# Editing a minibinder against reverse gyrase

The target was the helicase ATP-binding domain of reverse gyrase subunit B from Nanoarchaeum equitans.

Target sequence: FIRAYKGYSFSIIAPTGMGKTTFALVNALYWGKKGKKVYIIVPTRTLVKQLYEKINVFAERVGFDNIIVAYYGNNKQKKEAKELIKDGAFSILITSNQFLSRNFDLLKNNYFDIIFADDVDSIMKSSKNIDRILYLLGFSETTIEKAMQLIKLKISGKDLE

Starting binder sequence: MSEFERAGRNPAYQEAVAAWANSPDAFPVLVGPRSGIDPDASSEIGDASLVFLLRLRYLRETGRYTREAVREAKREYADALLEIARRRQ

A model of the two together, with the target as the first chain:
């Protein structure tokens, strides 16, 4: 896995044609293999299914053996995924933004090292989802408040220019 | 030298990040303050993620959340990542 992944990373001298999905999935497998927890958020359950199928093809190619959880499908599949999510028993999690919105209580005991948010326009339309992602990444409320004050000052300075 | 730093110095990776940043459909890569993906650069990468997310939060709070504003924020985030990688060569 490491040699195949490193070969991919270093052999793509000019990664023209690498789509956003492939970039995200390859990076998720790379960091997941290194013991990091990765969360991929997409707009729809159809996309969750598509990404889950594609990442498993990539995972097989590179010998990735860690657990990948995706929230989609029938009631049995969803129940099984919720139990793994609650227990934090995964390296890579793939859900819709609706799952983030409806099931944050299952997520909030998890820590994520990396979050890929596909279609920021859709996912971040809810200010609650921005706050939830900040929480899941491990930012403290104090850090968030201080940073927001600095951002407001910087934007006000730009308005005076 | 970390894998992230080594990849960041690769011209092909820098081109891929730039292409990602300019794509209207690109994934933003968001990293926490203690992720440890780069022990020497983790706080800077985390700060860039924080700024990006809070800029989006501000755009929503002020009613300025447009595709153009989000694309600009994504571009600024990608530029921050490239600058971090470039400085650490």
């Amino acid at each position: 896995f490491i040699r195949a992944y490193k070969g991919y990373s270093f052999s793509i001298i000019a990664p023209t044609g690498m789509g956003k999905t492939t970039f995200a999935l390859v990076n998720a497998l790379y960091w997941g293999k290194k013991g990091k927890k990765v969360y991929i958020i997409v707009p729809t359950r159809t996309l969750v299914k598509q990404l889950y199928e594609k990442i498993n093809v990539f995972a097989e190619r590179v010998g990735f053996d860690n657990i990948i959880v995706a929230y989609y499908g029938n009631n049995k599949q969803k129940k099984e995924a919720k139990e793994l999510i609650k227990d934090g028993a995964f390296s890579i999690l793939i859900t819709s933004n609706q799952f983030l919105s409806r099931n944050f209580d299952l997520l909030k005991n998890n820590y994520f090292d990396i979050i890929f948010a596909d279609d920021v326009d859709s996912i971040m339309k809810s200010s609650k989802n921005i706050d939830r992602i900040l929480y899941l990444l491990g930012f403290s409320e104090t850090t968030i408040e201080k940073a927001m004050q600095l951002i407001k000052l910087k934007i006000s300075g730009k308005d005076l220019e | 030298m970390s894998e992230f730093e080594r990849a960041g110095r690769n011209p092909a990776y820098q081109e891929a990040v730039a292409a990602w940043a300019n794509s209207p459909d690109a994934f933003p890569v968001l990293v926490g303050p203690r992720s440890g993906i780069d022990p020497d650069a983790s706080s800077e990468i985390g700060d860039a993620s924080l700024v990006f997310l809070l800029r989006l939060r501000y755009l929503r709070e002020t009613g300025r959340y447009t595709r153009e504003a989000v694309r600009e924020a994504k571009r600024e985030y990608a530029d921050a990542l490239l600058e971090i990688a470039r400085r650490r060569q």

All structures and binding outcomes here were computed rather than measured.

## 1. Leucine 30 to tryptophan, proline 33 to isoleucine

Changing leucine 30 to tryptophan and proline 33 to isoleucine appeared to impair predicted binding. Leu30, on the binder's strand, had shared a backbone hydrogen bond with target Ile115. Trp30 bonded to target Ala117 instead, while loop position 33 left target Gly138 and Phe139 for Tyr8. The binder had shifted, perhaps to accommodate the bulky indole ring, though either edit could have been responsible. The starting design remained the incumbent.

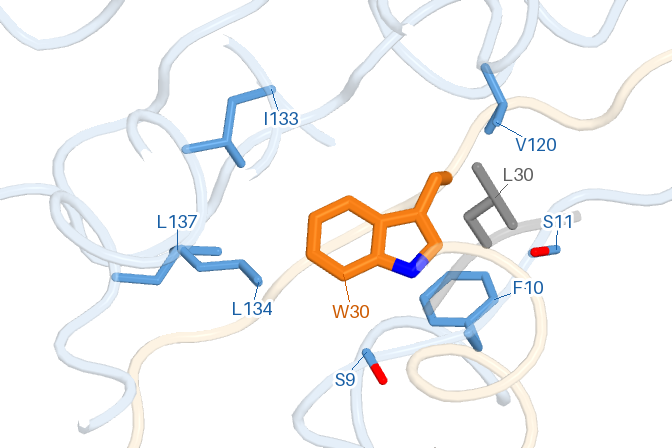
Leucine 30 to tryptophan, with the old binder overlaid on the new pose, the old side chain gray, the new one orange, and target residues including Val120, Ile133 and Leu137 blue. Each close-up shows one of several predicted models, with close polar atoms joined by dashes; the description keeps to bonds found in a majority of the models.

## 2. Arginine 6 to isoleucine, leucine 30 to asparagine

Editing arginine 6 to isoleucine and leucine 30 to asparagine left predicted binding about equally good. Position 6, in the binder's first helix, had no lasting target contact either way. Asn30 preserved the backbone pairing with target Ile115 and replaced leucine's packing with a side-chain hydrogen bond to that backbone. Pairing seemed to matter more here than hydrophobicity. Neither edit was kept.

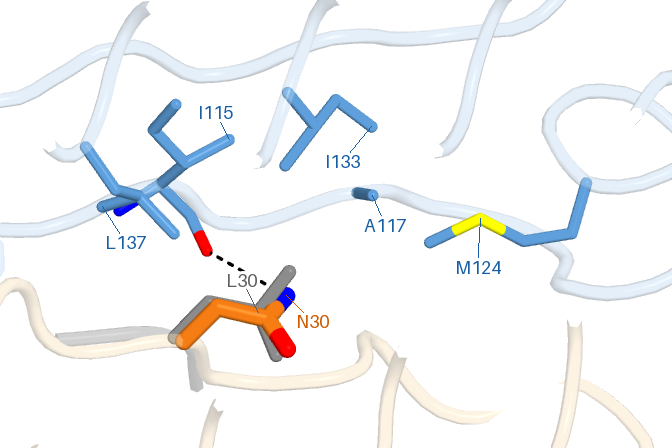
Leucine 30 to asparagine, near target Ile115, Ala117 and Leu137.

## 3. Glycine 32 to tyrosine, leucine 50 to valine

The binder was modified by changing glycine 32 to tyrosine and leucine 50 to valine, and its predicted affinity fell sharply. Its loop residue Gly32 had paired with the backbone of target Asp113, and Leu50, in helix 3, had rested against target Phe139 and Ala147. The candidate could not be placed reliably, so its contacts offered no explanation. The loop may have needed glycine's flexibility, or the helix leucine's reach. The incumbent stood.

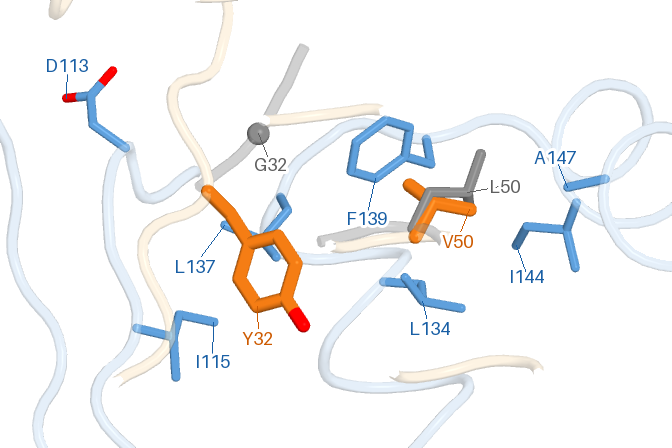
Glycine 32 to tyrosine and leucine 50 to valine, with target Asp113, Phe139 and Ala147.

## 4. Proline 28 to valine, tyrosine 58 to arginine

The candidate carrying proline 28 to valine and tyrosine 58 to arginine was predicted to bind far better. Val28 retained the backbone bond to target Ala117 and contact with Val120, while binder Val17 gained target Ile13, and binder Val29 and Ile45 gained target Ile12. Valine suits a strand better than proline, which may have helped.

In helix 3, Arg58 lay against target Met148, Lys152 and Ile155 as tyrosine had, despite sharing the lysine's positive charge. Neither edit could be credited alone, and both entered the new incumbent.

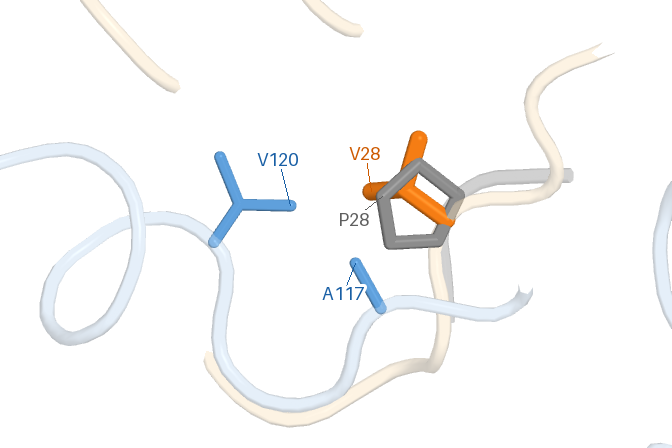
Proline 28 to valine, beside target Ala117 and Val120.

## 5. Tyrosine 13 to glutamine, tryptophan 20 to arginine

If the binder took on tyrosine 13 to glutamine and tryptophan 20 to arginine, its complex was expected to form more readily. In helix 2, Tyr13 had grazed target Ser11 through Ile13, and Trp20 had leaned on Ile13. Neither replacement held a steady contact, but binder Leu82 now met target Ile13, and binder Val29 and Val31 met target Ile114. Binder Arg55 also lost its proximity to the like-charged target Lys154. Removing aromatic bulk may have let the strand settle. Both edits were carried forward.

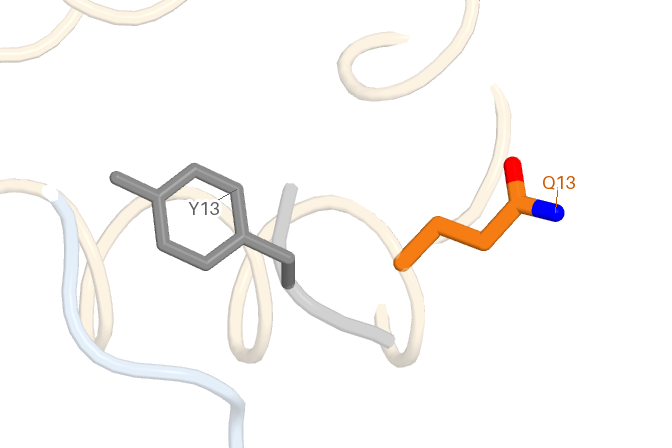
Tyrosine 13 to glutamine, with the old binder overlaid on the new pose and no target residue near enough to draw.

## 6. Valine 28 to proline, valine 29 to proline

When valine 28 to proline and valine 29 to proline were introduced, the modelled complex was weaker. Pro29 still touched target Ile12, Ile114 and Phe116, but position 28 lost its bond to target Ala117 and its contact with Val120. Neighbouring binder Phe27 lost target Ile40 and Val42. Consecutive prolines, rigid and lacking amide hydrogens, probably distorted the strand. Both valines stayed.

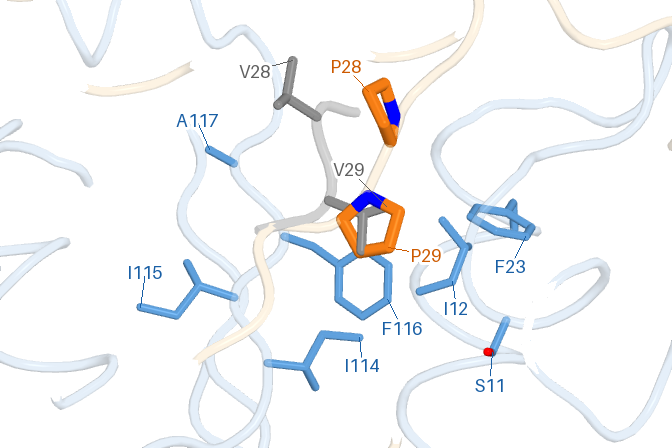
Valines 28 and 29 to proline, with target Ile12, Ile114, Phe116 and Ala117.

## 7. Leucine 50 to threonine, leucine 82 to valine

Changing leucine 50 to threonine and leucine 82 to valine appeared to weaken computed binding. The smaller, more polar Thr50 kept target Phe139 but lost Ala147, and Val82, in helix 4, no longer reached target Ile13. The backbone bond between binder Gly32 and target Asp113 also disappeared. Either shortened side chain could have loosened the hydrophobic fit, and the incumbent was retained.

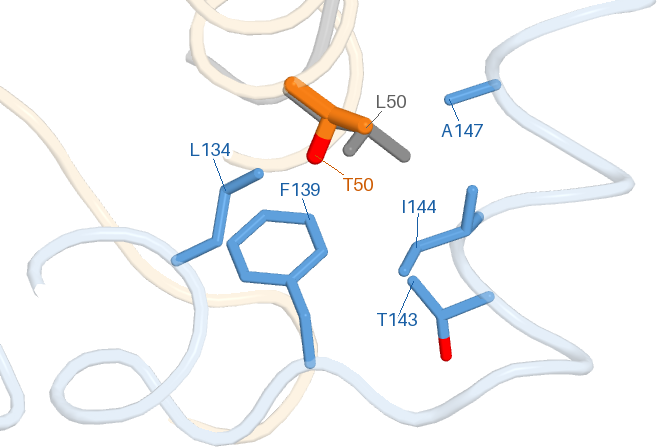
Leucine 50 to threonine, near target Leu134, Phe139 and Ala147.

## 8. Valine 28 to leucine

Editing valine 28 to leucine left a weaker binder in the prediction. Leu28 kept the bond to target Ala117 and the contact with Val120. Elsewhere, binder Phe4 gained target Pro15 and Met18, while binder Arg58 lost its packing against target Lys152. These contacts did not clearly explain the decline, though valine's branching near the backbone may have suited the strand better. Val28 stayed.

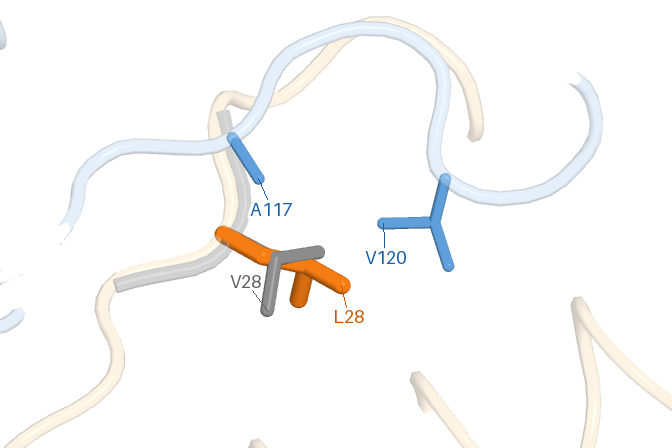
Valine 28 to leucine, beside target Ala117 and Val120.

## 9. Leucine 53 to aspartate, arginine 55 to glycine

Helix 3 was modified through leucine 53 to aspartate and arginine 55 to glycine, and predicted affinity fell steeply. Leu53 had nestled among target Met124, Ile133 and Leu134. The binder now sat differently, with Asp53 touching target Pro15 and hydrogen bonding to Thr16, while Gly55 lost arginine's glancing contact with target Ile151. The hydrophobic patch probably disfavored a charge, and glycine may have destabilized the helix. Both edits were discarded.

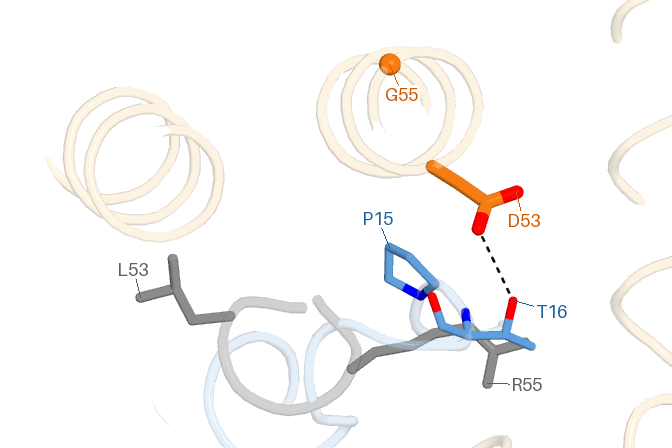
Leucine 53 to aspartate and arginine 55 to glycine, with target Pro15 and Thr16 and the old binder overlaid on the new pose.

## 10. Leucine 81 to phenylalanine

The leucine 81 to phenylalanine candidate was predicted to bind worse. From helix 4, Leu81 had touched target Ile12 and Ile13, whereas Phe81 reached only Ile12. A flat, rigid ring seemingly fitted this aliphatic surface less well, although it was also hydrophobic. The incumbent held.

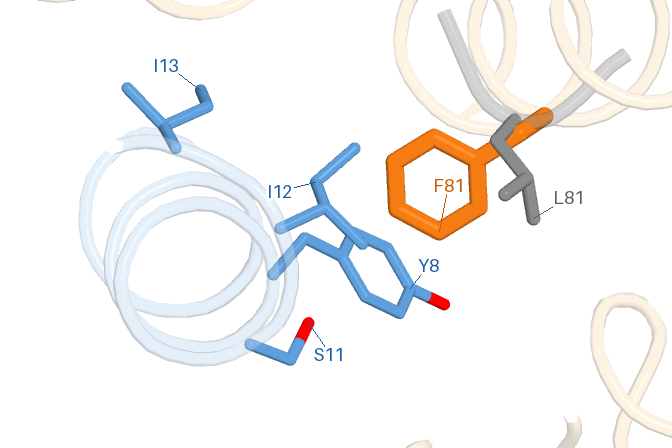
Leucine 81 to phenylalanine, with target Tyr8, Ser11, Ile12 and Ile13.

## 11. Arginine 60 to valine

If the binder underwent the edit arginine 60 to valine, its complex was expected to form more readily. Val60, in helix 3, gave up arginine's hydrogen bond to the backbone of target Lys125 but still lay against that residue. Binder Tyr65 gained hydrogen bonds to the backbones of target Val120 and Lys125, and binder Arg57 gained packing against target Asp131. Removing a long, positive side chain beside a lysine may have eased repulsion and made room for Tyr65. This candidate became the incumbent.

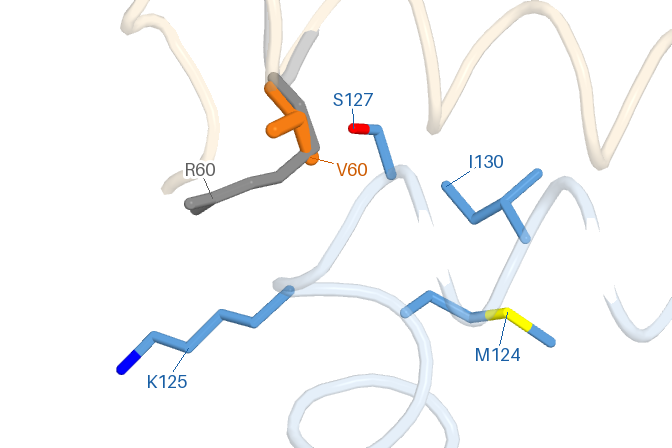
Arginine 60 to valine, near target Met124, Lys125 and Ser127.

## 12. Alanine 7 to asparagine, alanine 21 to histidine

When alanine 7 to asparagine and alanine 21 to histidine were introduced, the modelled complex was about as tight as before. Position 7, in helix 1, had no persistent target contact in either form. In helix 2, His21 lost alanine's contact with target Ile13. The binder also shifted, and its Phe52 left target Val120, suggesting that these contacts were dispensable. Neither edit was adopted.

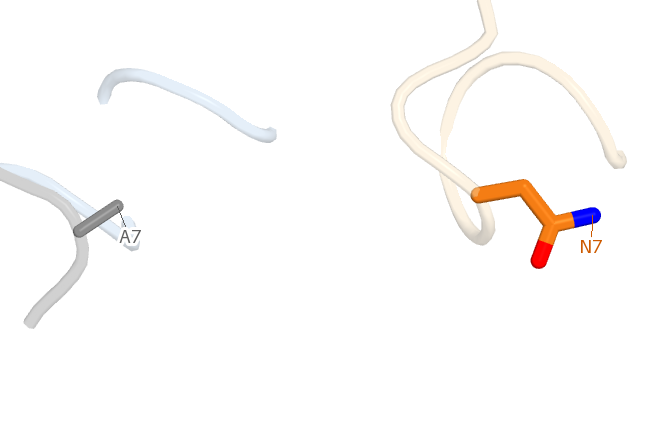
Alanine 7 to asparagine, with the old binder overlaid on the new pose and no target residue close enough to show.

## 13. Asparagine 22 to leucine, arginine 57 to asparagine

Changing asparagine 22 to leucine and arginine 57 to asparagine appeared to impair predicted binding. Position 22, in helix 2, stayed off the interface. In helix 3, Arg57 had formed a salt bridge with target Asp131. The shorter, neutral Asn57 kept target Ile130 and hydrogen bonded to Ser127 but lost the bridge, plausibly the main cost. The incumbent remained.

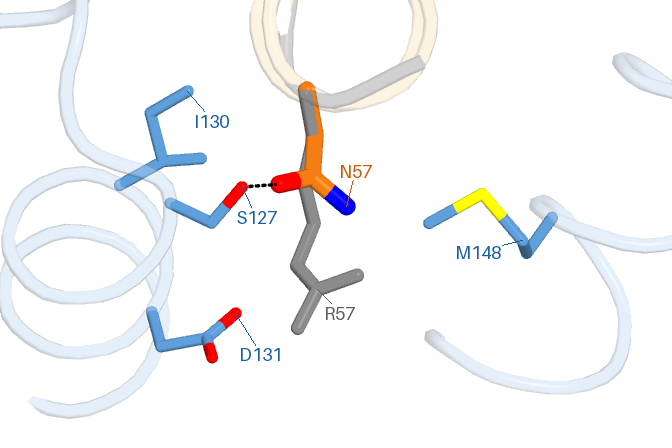
Arginine 57 to asparagine, with target Ser127, Ile130 and Asp131.

## 14. Isoleucine 37 to valine

Editing isoleucine 37 to valine left a binder predicted to be about equally good. This loop position still touched target Trp31 and Ile114, so the smaller hydrophobic side chain apparently sufficed. Nearby, binder Ser35 traded a hydrogen bond with target Lys36 for one with the backbone of Asp113. The incumbent kept Ile37.

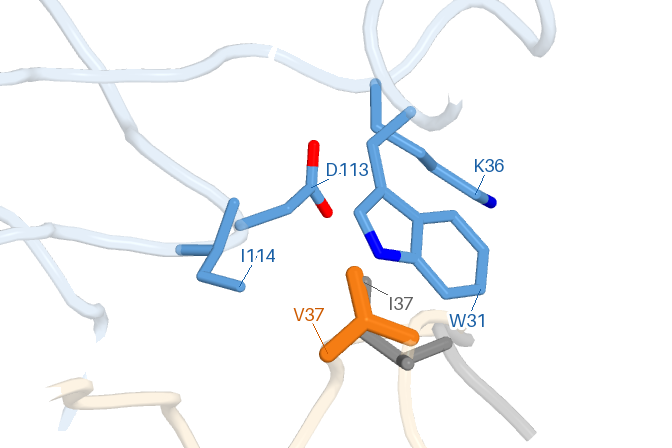
Isoleucine 37 to valine, beside target Trp31, Lys36 and Ile114.

## 15. Leucine 53 to valine, glutamine 89 to tyrosine

The binder was altered through leucine 53 to valine and glutamine 89 to tyrosine, and its computed affinity dropped sharply. Val53 kept target Met124 and Leu134 and added Ile130, while binder Arg57 lost its packing against target Asp131. At the binder's previously unengaged end, Tyr89 only brushed target Ala4. These modest changes did not explain so large a loss, though valine's poor fit to helices may have contributed. Neither edit was kept.

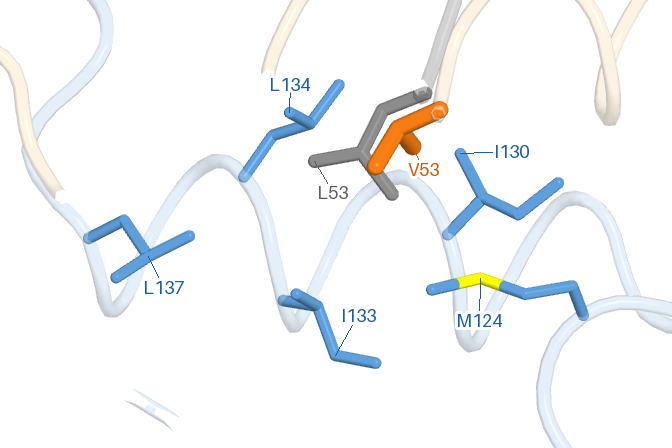
Leucine 53 to valine, among target Met124, Ile130 and Leu134.

## 16. Asparagine 22 to tryptophan, proline 33 to phenylalanine

The candidate with asparagine 22 to tryptophan and proline 33 to phenylalanine was predicted to bind worse. Position 22 again made no lasting contact. Phe33 kept target Phe139, lost Gly138 and formed a backbone bond with Leu137. The binder shifted, and its Tyr65 lost the hydrogen bond to target Lys125. Proline's rigidity may have held the loop in place, since both candidates that replaced it moved. The incumbent stood.

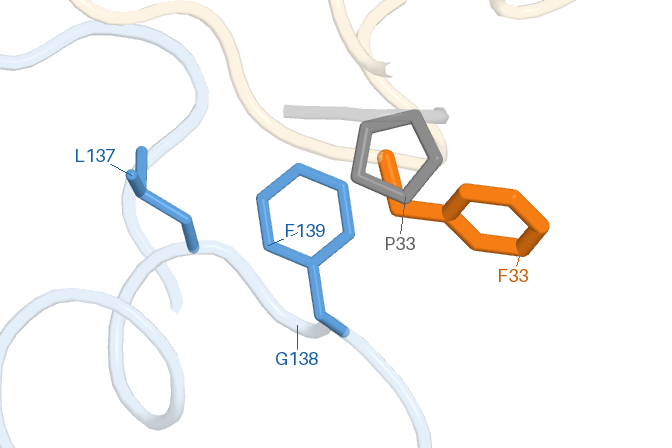
Proline 33 to phenylalanine, with target Leu137, Gly138 and Phe139.

## The resulting design and what the predictions favored

The best design was candidate 11, predicted to bind far better than the start. It carried tyrosine 13 to glutamine, tryptophan 20 to arginine, proline 28 to valine, tyrosine 58 to arginine and arginine 60 to valine.

Final sequence: MSEFERAGRNPAQQEAVAARANSPDAFVVLVGPRSGIDPDASSEIGDASLVFLLRLRRLVETGRYTREAVREAKREYADALLEIARRRQ

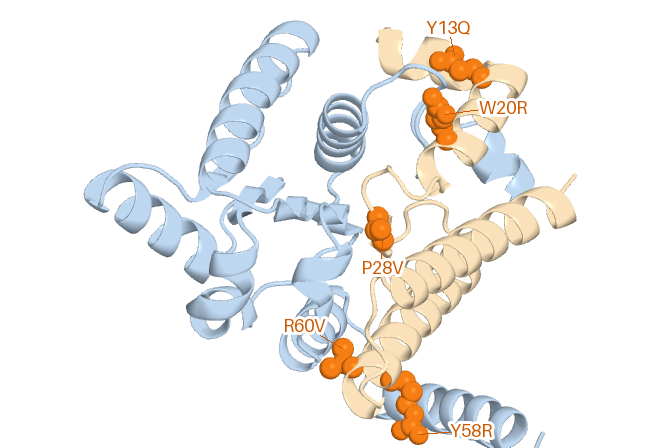
The whole final complex, with the target pale blue, the binder pale orange and side chains that differ from the start as orange spheres.

The predictions favored a binder whose residues 28 to 32 paired with the target backbone at Ala117, Ile115 and Asp113, with binder Phe27 and Val29 covering hydrophobic surface alongside. Valine suited position 28 better than leucine, while position 30 tolerated asparagine and position 37 valine.

On helix 3, they favored leucines at 50 and 53 against the target's hydrophobic patch, Arg57 opposite target Asp131, and a small, uncharged residue at 60 beside target Lys125, where binder Tyr65 supplied hydrogen bonds. On helix 4, leucine suited position 81 better than phenylalanine.

Less certainly, because these edits came in pairs, the predictions argued against consecutive prolines in the strand, great bulk at 30, replacing Gly32 or Pro33, and putting shorter or acidic side chains in place of the leucines at 50 and 53.